The binding site on the serine-protein kinase RsbW from an unclassified Syntrophorhabdus poses a mixed chemical problem. Its helices and loops carry leucines, phenylalanines and an isoleucine among many acidic side chains, so a binder must cover oily surface without stranding charges away from water.

Target sequence: MAENIHTLLSMELPAVLESLPAFSARITGCAKEAGFGERKLGAMELAVEEAIVNIVKYSSSSPDSVITATCGTDGSGAFYITIIDSGPPFDPLERDTPDTRAGIDDRPVGGLGIFFIKEMTDGVTYNREAGKNILTIKMKKQ

Starting antibody Fv: VH: EVQLVESGGGLVQPGGSLRLSCAASGLSISLYSMRWVRQAPGKGLEWVSLIFISGLTFYADSVKGRFIISRHNSKNILYLQMNSLRAEDTAVYFCARDHHVRVLDVWGQGTAVTVSA VL: DIQLTQSPSFLSASVGDRVTITCRASQGIKRMLAWYQQKPGRAPKLLIYAAKYLQSGVPSRFSGSGSGTVFTLTISSLQPEDFATYYCQQFRGVSTTFGQGTKLEIK

Backbone model:
């Protein structure tokens, strides 16, 4: 058992862009209380925004869709953010190039923010279980 | 139509203060990160400040401790409080939407600030 | 701080010419670079994002390329309305920087 994560926050909101401020504020607030500094908080904000925006665009045809986010720490003090949706299977880590024919608002899911998530975080994993997409983001305290 | 309109620029003495406003229409600023960018006369563009969707704020080193970015979501207005102004702060100040993919896709036309004794 | 250096700083060219502007980053930024056009007295306008993708409404004569530390903006057939100053901007992380600009004048 590699990790024993102590959950600090669990929240569920509709899969709409209007939910993003609450996800962003609560997750970064939780990380700030856990002692993470401004650079790590900025990186988390970028990662959360990209993840949520992707889900909203991917799930836009289902008004009853929800996003569940949890965050917590492990024994080393590393911070974990888990973002879960019930949309069709979609692994954002397999996409790293936007469609060249589309403008910024029309591009496919998995845009520039994926590069930020991979570069700015200490780990990103995707899993599909029980009909859900599970994206997990790790930040070391350092 | 998405539009940003800056106001509040003017002439101010060194050491003075000024508050810039950026009124948004056609977009809700609560859903986007927002930035201030400035351009000194005859010079290039310089990033000044960022406010994230969460309210977390960041500043360029040249203004840290002197400038405060904020916003009033229900009025749909972004602010820049500029304190302890210096001659090198003389510039046209633009507000811009930091779109979710980290590019500045909507800009205001700018408001001029002159810091002169 | 990631510094961006554009070359040339000034360029004079004729209508119909192929023009290339280079942006060099002081450290790797992958494809996290955008290009802007600014005409005198106006706000900048986004042209290219993610190093190579055209923003909606930008003419196809504009193109971008590059990754890592060296990036180019190319105008394949210069038009009179392309007289402007061009800026690159990096978006690696929270802090962002602009190149010093390239002023393009039409002969």
């Amino acid at each position: 058992m590699a990790e024993n994560i102590h959950t600090l926050l669990s929240m569920e909101l509709p899969a709409v862009l209007e939910s993003l401020p609450a996800f962003s504020a609560r997750i970064t607030g939780c990380a700030k209380e856990a002692g993470f500094g401004e650079r790590k908080l900025g990186a988390m904000e970028l990662a959360v925004e990209e993840a949520i925006v992707n889900i909203v665009k991917y799930s836009s045809s289902s008004p009853d869709s929800v996003i569940t986010a949890t965050c917590g720490t492990d024994g080393s003090g590393a911070f974990y953010i888990t973002i879960i949706d019930s949309g069709p299977p979609f692994d954002p880590l397999e996409r790293d190039t936007p469609d060249t024919r589309a403008g910024i608002d029309d591009r496919p899911v998995g845009g520039l923010g994926i590069f930020f998530i991979k570069e700015m975080t200490d780990g990103v994993t995707y899993n599909r279980e029980a009909g859900k997409n599970i994206l997990t983001i790790k930040m070391k305290k350092q | 139509e998405v539009q940003l309109v800056e106001s509040g620029g003017g002439l101010v003495q060194p050491g003075g203060s000024l508050r810039l406003s950026c009124a948004a229409s056609g977009l809700s600023i609560s859903l986007y990160s927002m930035r201030w960018v400035r351009q000194a006369p005859g010079k290039g563009l310089e990033w000044v400040s960022l406010i994230f969707i969460s309210g977390l704020t960041f500043y360029a080193d040249s203004v840290k401790g002197r400038f405060i970015i904020s916003r009033h979501n229900s009025k749909n207005i972004l602010y820049l409080q500029m304190n302890s102004l210096r001659a090198e702060d003389t510039a046209v100040y633009f507000c811009a939407r930091d779109h979710h993919v980290r590019v500045l896709d909507v800009w205001g036309q700018g408001t001029a600030v002159t810091v002169s004794a | 701080d990631i510094q961006l250096t554009q070359s040339p700083s000034f360029l004079s060219a004729s209508v119909g010419d192929r023009v290339t502007i280079t942006c060099r980053a002081s450290q790797g930024i992958k494809r996290m670079l955008a290009w802007y056009q600014q005409k005198p007295g106006r706000a900048p306008k986004l042209l290219i994002y993610a190093a190579k993708y055209l923003q909606s409404g930008v003419p196809s004569r504009f193109s971008g390329s590059g990754s890592g530390t060296v990036f180019t903006l190319t105008i394949s057939s210069l038009q009179p309305e392309d007289f402007a100053t061009y800026y690159c901007q990096q978006f690696r992380g929270v802090s962002t920087t602009f190149g010093q600009g390239t002023k393009l004048e039409i002969k």

All structures and binding outcomes here come from prediction, not measurement. Numbering is sequential along each chain. Binder residues are marked heavy or light, and unmarked residues belong to the target. The starting design is the first lead.

## Trial 1: heavy 54 and light 92

Predicted affinity falls sharply with leucine in place of heavy Ser54 and lysine in place of light Arg92. The serine hydrogen-bonds to target Glu45 and lies against Ser24, while the arginine forms a salt bridge with Glu119. The variant has no reliable pose. Leucine's side chain cannot hydrogen-bond, but neither swap is tested separately.

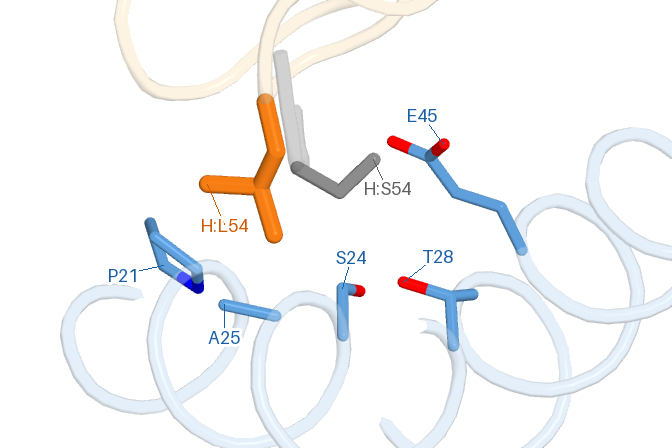
Leucine in place of heavy Ser54 near target Ser24 and Glu45, with the old side chain gray, the new one orange and target residues blue. Each close-up shows one of several predicted models, with close polar atoms joined by dashes; only those that persist from model to model count as bonds in the text.

## Trial 2: heavy 58

With tyrosine in place of heavy Phe58, predicted binding weakens. This CDR-H2 ring keeps its contact with target Glu38 but leaves Gly42, and heavy Leu31 and Ile53 lose Pro21. Despite new contacts with Glu49 and Glu50, the added hydroxyl may disturb how the loop sits.

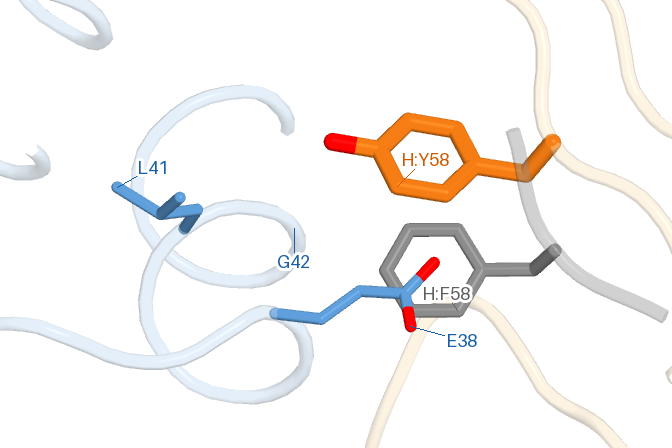
Tyrosine in place of heavy Phe58, with target Glu38, Leu41 and Gly42.

## Trial 3: heavy 52

After tyrosine is put in place of heavy Phe52, the model shows a gain in affinity, and this variant becomes the current lead. The ring stays on target Gly42 and Glu45 but leaves Leu46. The pose shifts, bringing heavy Ile53 onto Ser24 and both heavy Val101 and light Phe91 onto Phe116, while a few other contacts lapse. No hydrogen bond appears for the hydroxyl, so the benefit may come from this repacking.

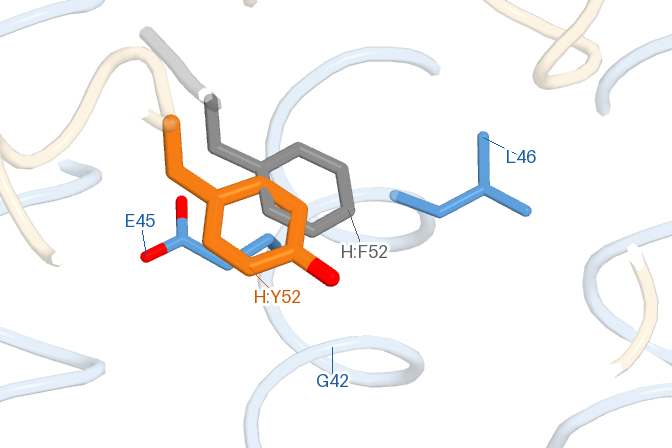
Tyrosine in place of heavy Phe52, with target Gly42, Glu45 and Leu46.

## Trial 4: heavy 53

Taken alone, proline in place of heavy Ile53 is expected to bind much less tightly than the current lead. Isoleucine spans target Leu20, Pro21, Ser24 and Glu49, whereas proline reaches only Leu20. Its compact ring probably leaves this patch underfilled and may also constrain the CDR-H2 backbone.

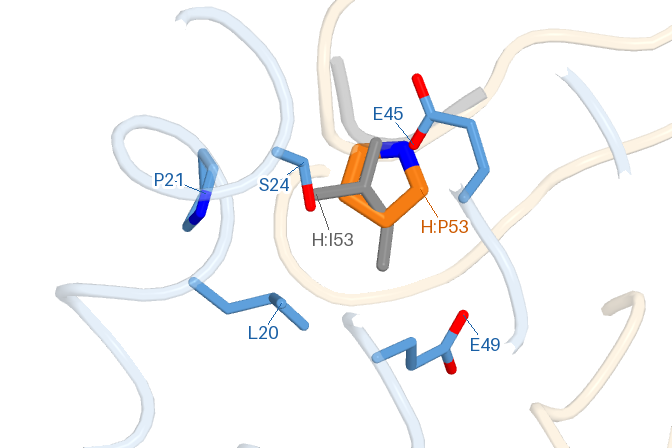
Proline in place of heavy Ile53, with target Leu20, Pro21, Ser24 and Glu49.

## Trial 5: heavy 56

Predicted affinity drops steeply with glutamine in place of heavy Leu56. The leucine rests against target Leu41, and the variant yields no dependable pose. A polar amide is plausibly a poor substitute in this hydrocarbon contact.

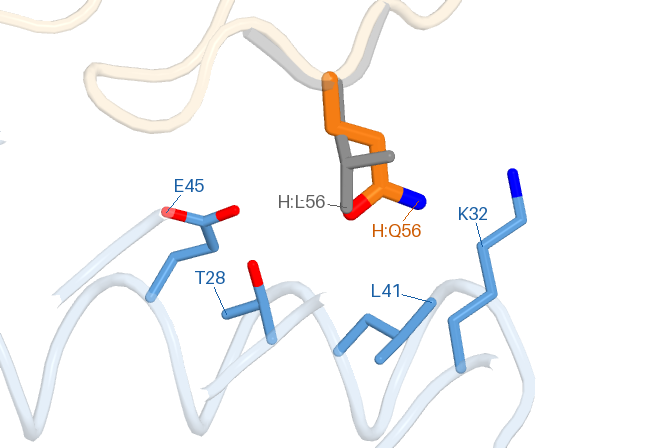
Glutamine in place of heavy Leu56, laid onto the earlier design's pose, with target Lys32 and Leu41.

## Trial 6: light 50 and 94

With proline in place of light Ala50 and glutamate in place of light Val94, modelled binding holds about steady, and neither swap is kept. Proline retains target Leu112 but loses Phe116. Like valine, glutamate only grazes Glu38 and Gly42, now also Arg39, which may explain why its charge is tolerated. The salt bridge from heavy Arg102 to Glu49 disappears without evident cost.

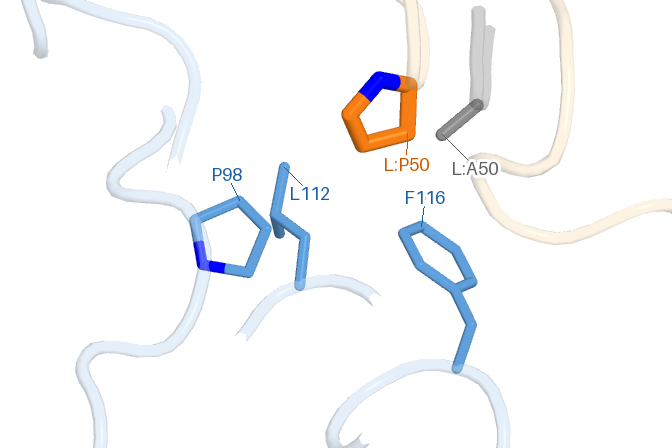
Proline in place of light Ala50, with target Leu112 and Phe116.

## Trial 7: heavy 54

With glycine in place of heavy Ser54, the binder shows a predicted loss in affinity against the current lead. The serine's hydrogen bond to target Glu45 gives way to a backbone bond to Ser24, and heavy Ile53 loses its packing on Ser24. A hydroxyl suits a carboxylate partner, and glycine's backbone apparently cannot compensate.

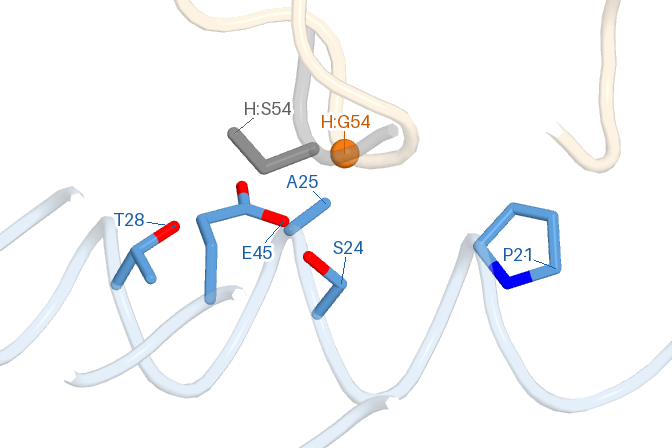
Glycine in place of heavy Ser54, with target Ser24 and Glu45.

## Trial 8: heavy 31 and 54

Taken together, valine in place of heavy Leu31 and glycine in place of heavy Ser54 are expected to bind less tightly than the current lead. Valine preserves the CDR-H1 contacts with target Leu17 and Pro21. Glycine bonds to Glu45 through its backbone but no longer packs against Ser24. Since glycine alone also lowers predicted affinity, valine need not be responsible.

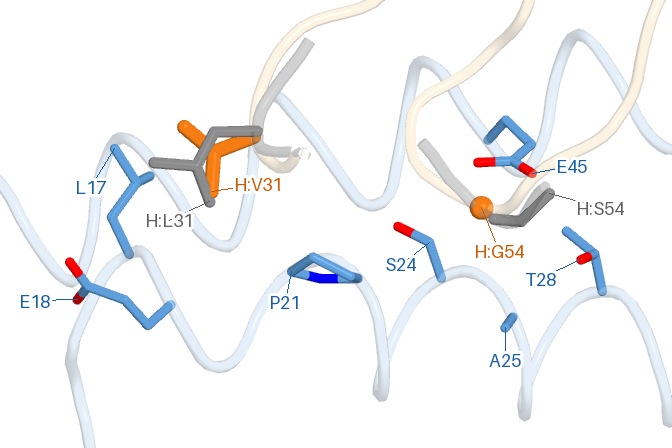
Valine in place of heavy Leu31 and glycine in place of heavy Ser54, with target Leu17, Pro21, Ser24 and Glu45.

## Trial 9: heavy 58

Predicted affinity stays about the same with isoleucine in place of heavy Phe58, and the current lead stands. Both residues lie against target Glu38, so an aromatic ring seems unnecessary here. Tyrosine's earlier setback may reflect its extra length or polarity.

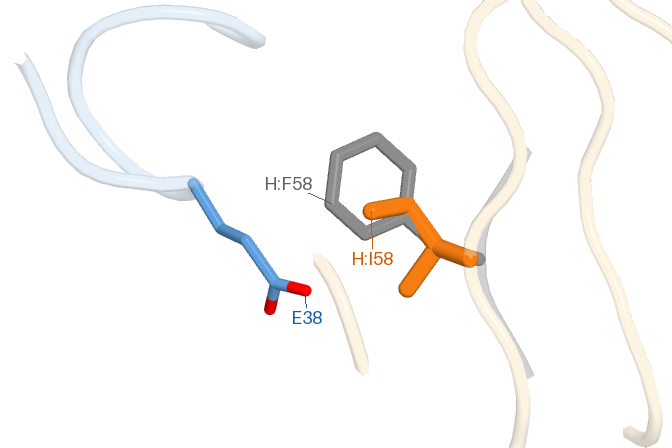
Isoleucine in place of heavy Phe58, with target Glu38.

## Trial 10: heavy 54

With asparagine in place of heavy Ser54, predicted binding weakens greatly. No trustworthy pose remains to compare with serine's contacts on target Ser24 and Glu45. Asparagine can donate hydrogen bonds, so polarity seems insufficient. Together with the leucine and glycine variants, this suggests a tight space suited to a small hydroxyl-bearing residue.

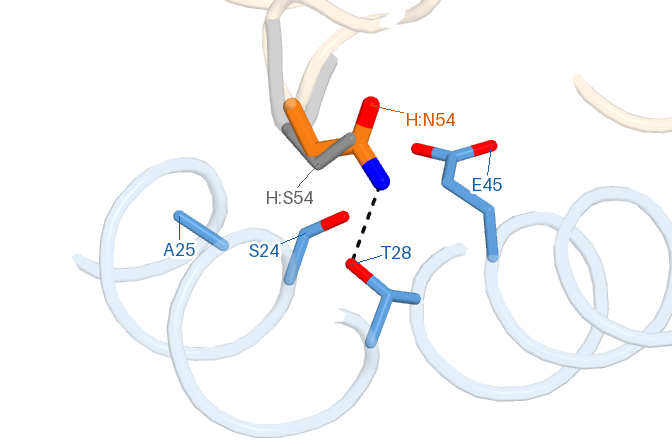
Asparagine in place of heavy Ser54, with target Ser24, Thr28 and Glu45.

## Trial 11: heavy 53

After the swap to leucine in place of heavy Ile53, computed affinity falls below that of the current lead. Leucine keeps target Leu20 and Glu49 but misses Pro21 and Ser24, as proline does. The two isomers are similar in bulk, so isoleucine's branch near the backbone probably provides the better fit.

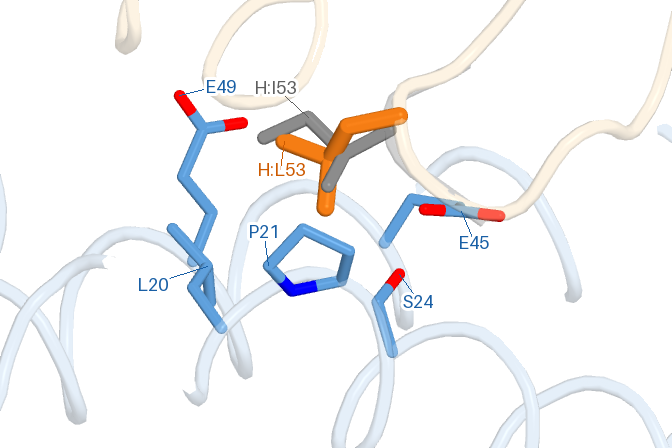
Leucine in place of heavy Ile53, with target Leu20, Pro21, Ser24 and Glu49.

## Trial 12: heavy 31

On its own, asparagine in place of heavy Leu31 is predicted to bind far less tightly than the current lead. Leucine covers target Leu17 and Pro21, whereas the variant settles into no convincing pose. Those nonpolar side chains offer an amide no hydrogen-bond partner, a likely cause.

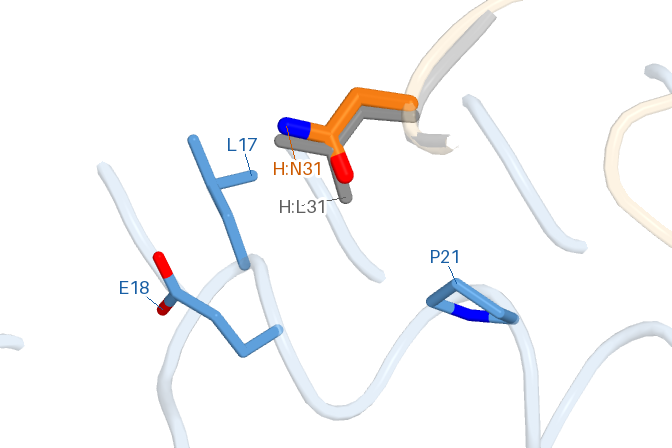
Asparagine in place of heavy Leu31, laid onto the earlier design's pose, with target Leu17 and Pro21.

## Trial 13: heavy 99

Predicted affinity is essentially unchanged with leucine in place of heavy His99, and the swap is not kept. This CDR-H3 histidine touches target Ile104, while leucine makes no lasting contact. The histidine's packing therefore seems to contribute little.

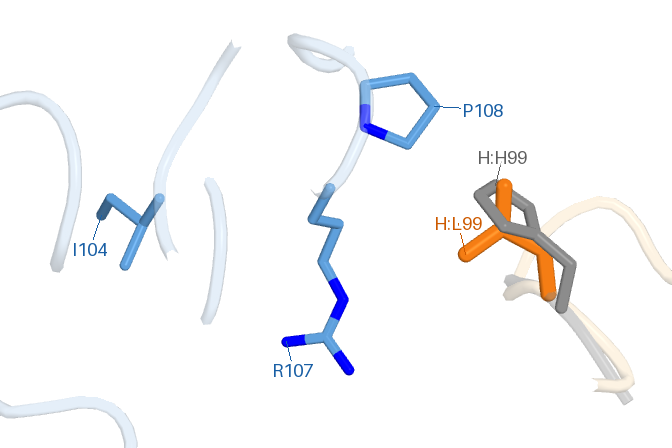
Leucine in place of heavy His99, with target Ile104, Arg107 and Pro108.

## Trial 14: heavy 52 and 97

With serine in place of heavy Tyr52 and glutamate in place of heavy Arg97, modelled binding weakens severely. Serine hydrogen-bonds to target Glu45 but gives up the ring's packing there and on Gly42. Arginine lies just within reach of target Asp105, whereas glutamate makes no stable contact. The pose shifts, and heavy Val101 leaves Phe116. Lost ring surface, charge repulsion or both could be responsible.

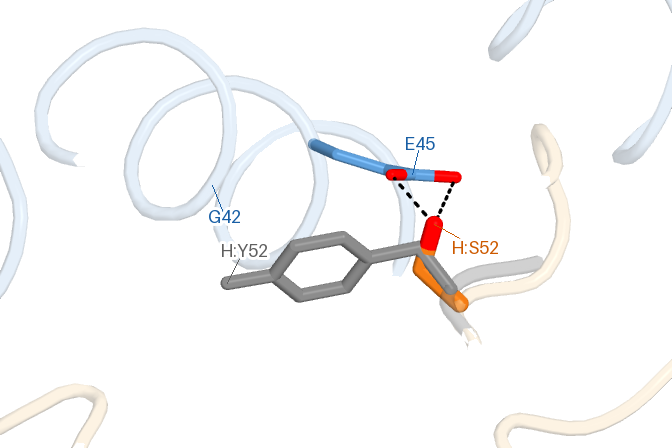
Serine in place of heavy Tyr52, with target Gly42 and Glu45.

## Trial 15: heavy 31 and light 30

With valine in place of heavy Leu31 and arginine in place of light Lys30, the model shows a loss in affinity relative to the current lead. Valine again contacts target Leu17 and Pro21. Arginine still touches Glu119 but lacks lysine's salt bridge and its hydrogen bond to that residue's backbone. Polar contacts appear elsewhere, with target Asp105 and Gly103, and the loss cannot be assigned to either swap.

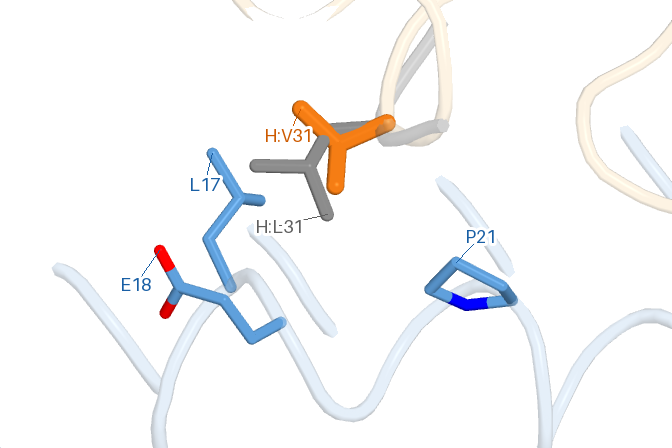
Valine in place of heavy Leu31, with target Leu17, Glu18 and Pro21.

## Trial 16: heavy 99

By itself, methionine in place of heavy His99 is expected to bind about as tightly as the current lead, which stands. Methionine leaves target Ile104 and only brushes Pro108. The pose shifts and polar contacts rearrange, again suggesting a tolerant position.

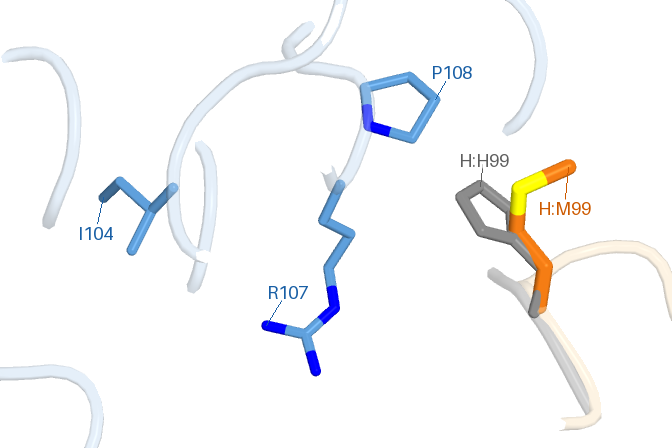
Methionine in place of heavy His99, with target Ile104, Arg107 and Pro108.

## Trial 17: light 30 and 31

Predicted affinity rises with serine in place of light Lys30 and isoleucine in place of light Arg31, and both swaps enter the current lead. Serine hydrogen-bonds to target Glu119, though the salt bridge is gone. Arginine touches only Phe115, whereas isoleucine covers Phe115 and Phe116, the latter a contact that light Ala50 now loses. A nonpolar CDR-L1 residue plausibly suits these rings better, but the two swaps are not separated.

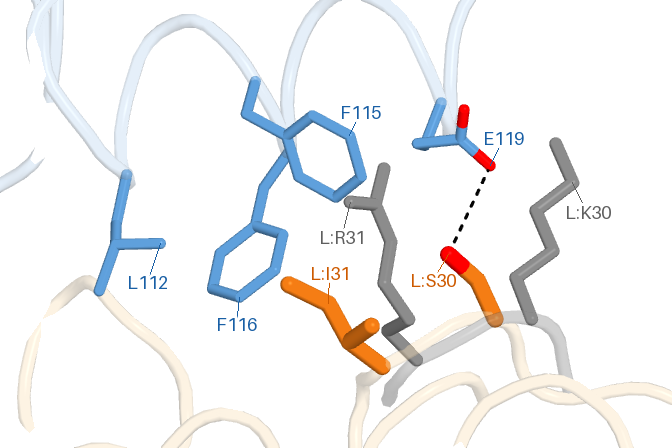
Isoleucine in place of light Arg31 and serine in place of light Lys30, with target Phe115, Phe116 and Glu119.

## The resulting design

The best design overall carries heavy Tyr52, light Ser30 and light Ile31. Its interface is confidently modelled, and its predicted binding improves on the start.

Final sequence: VH: EVQLVESGGGLVQPGGSLRLSCAASGLSISLYSMRWVRQAPGKGLEWVSLIYISGLTFYADSVKGRFIISRHNSKNILYLQMNSLRAEDTAVYFCARDHHVRVLDVWGQGTAVTVSA VL: DIQLTQSPSFLSASVGDRVTITCRASQGISIMLAWYQQKPGRAPKLLIYAAKYLQSGVPSRFSGSGSGTVFTLTISSLQPEDFATYYCQQFRGVSTTFGQGTKLEIK

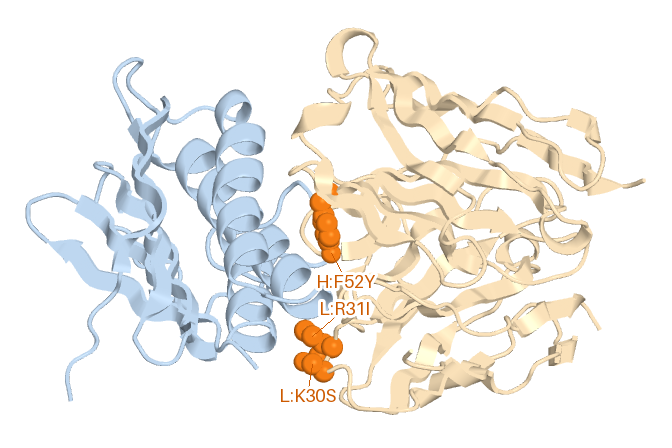
The final complex, with the target pale blue, the binder pale orange and side chains that differ from the start as orange spheres.

## What the target wants

The predictions favor close fit across the heavy-chain contacts: leucine at heavy 31 on target Leu17 and Pro21, tyrosine at heavy 52 over Gly42 and Glu45, isoleucine at heavy 53 across Leu20, Pro21 and Ser24, and serine at heavy 54 bonded to Glu45. Leucine is preferred at heavy 56, although its partner changes from Leu41 to Lys32 in the final model.

On the light chain, they favor serine at 30 beside target Glu119, paired with isoleucine at 31 on Phe115 and Phe116. Heavy 99 tolerates leucine or methionine, and heavy 58 accepts isoleucine. The salt bridge from heavy Arg102 to Glu49 looks dispensable, since several variants lose it without a predicted penalty.

The models argue against amides at heavy 31, 54 and 56, glycine at heavy 54, proline or leucine at heavy 53, and tyrosine at heavy 58.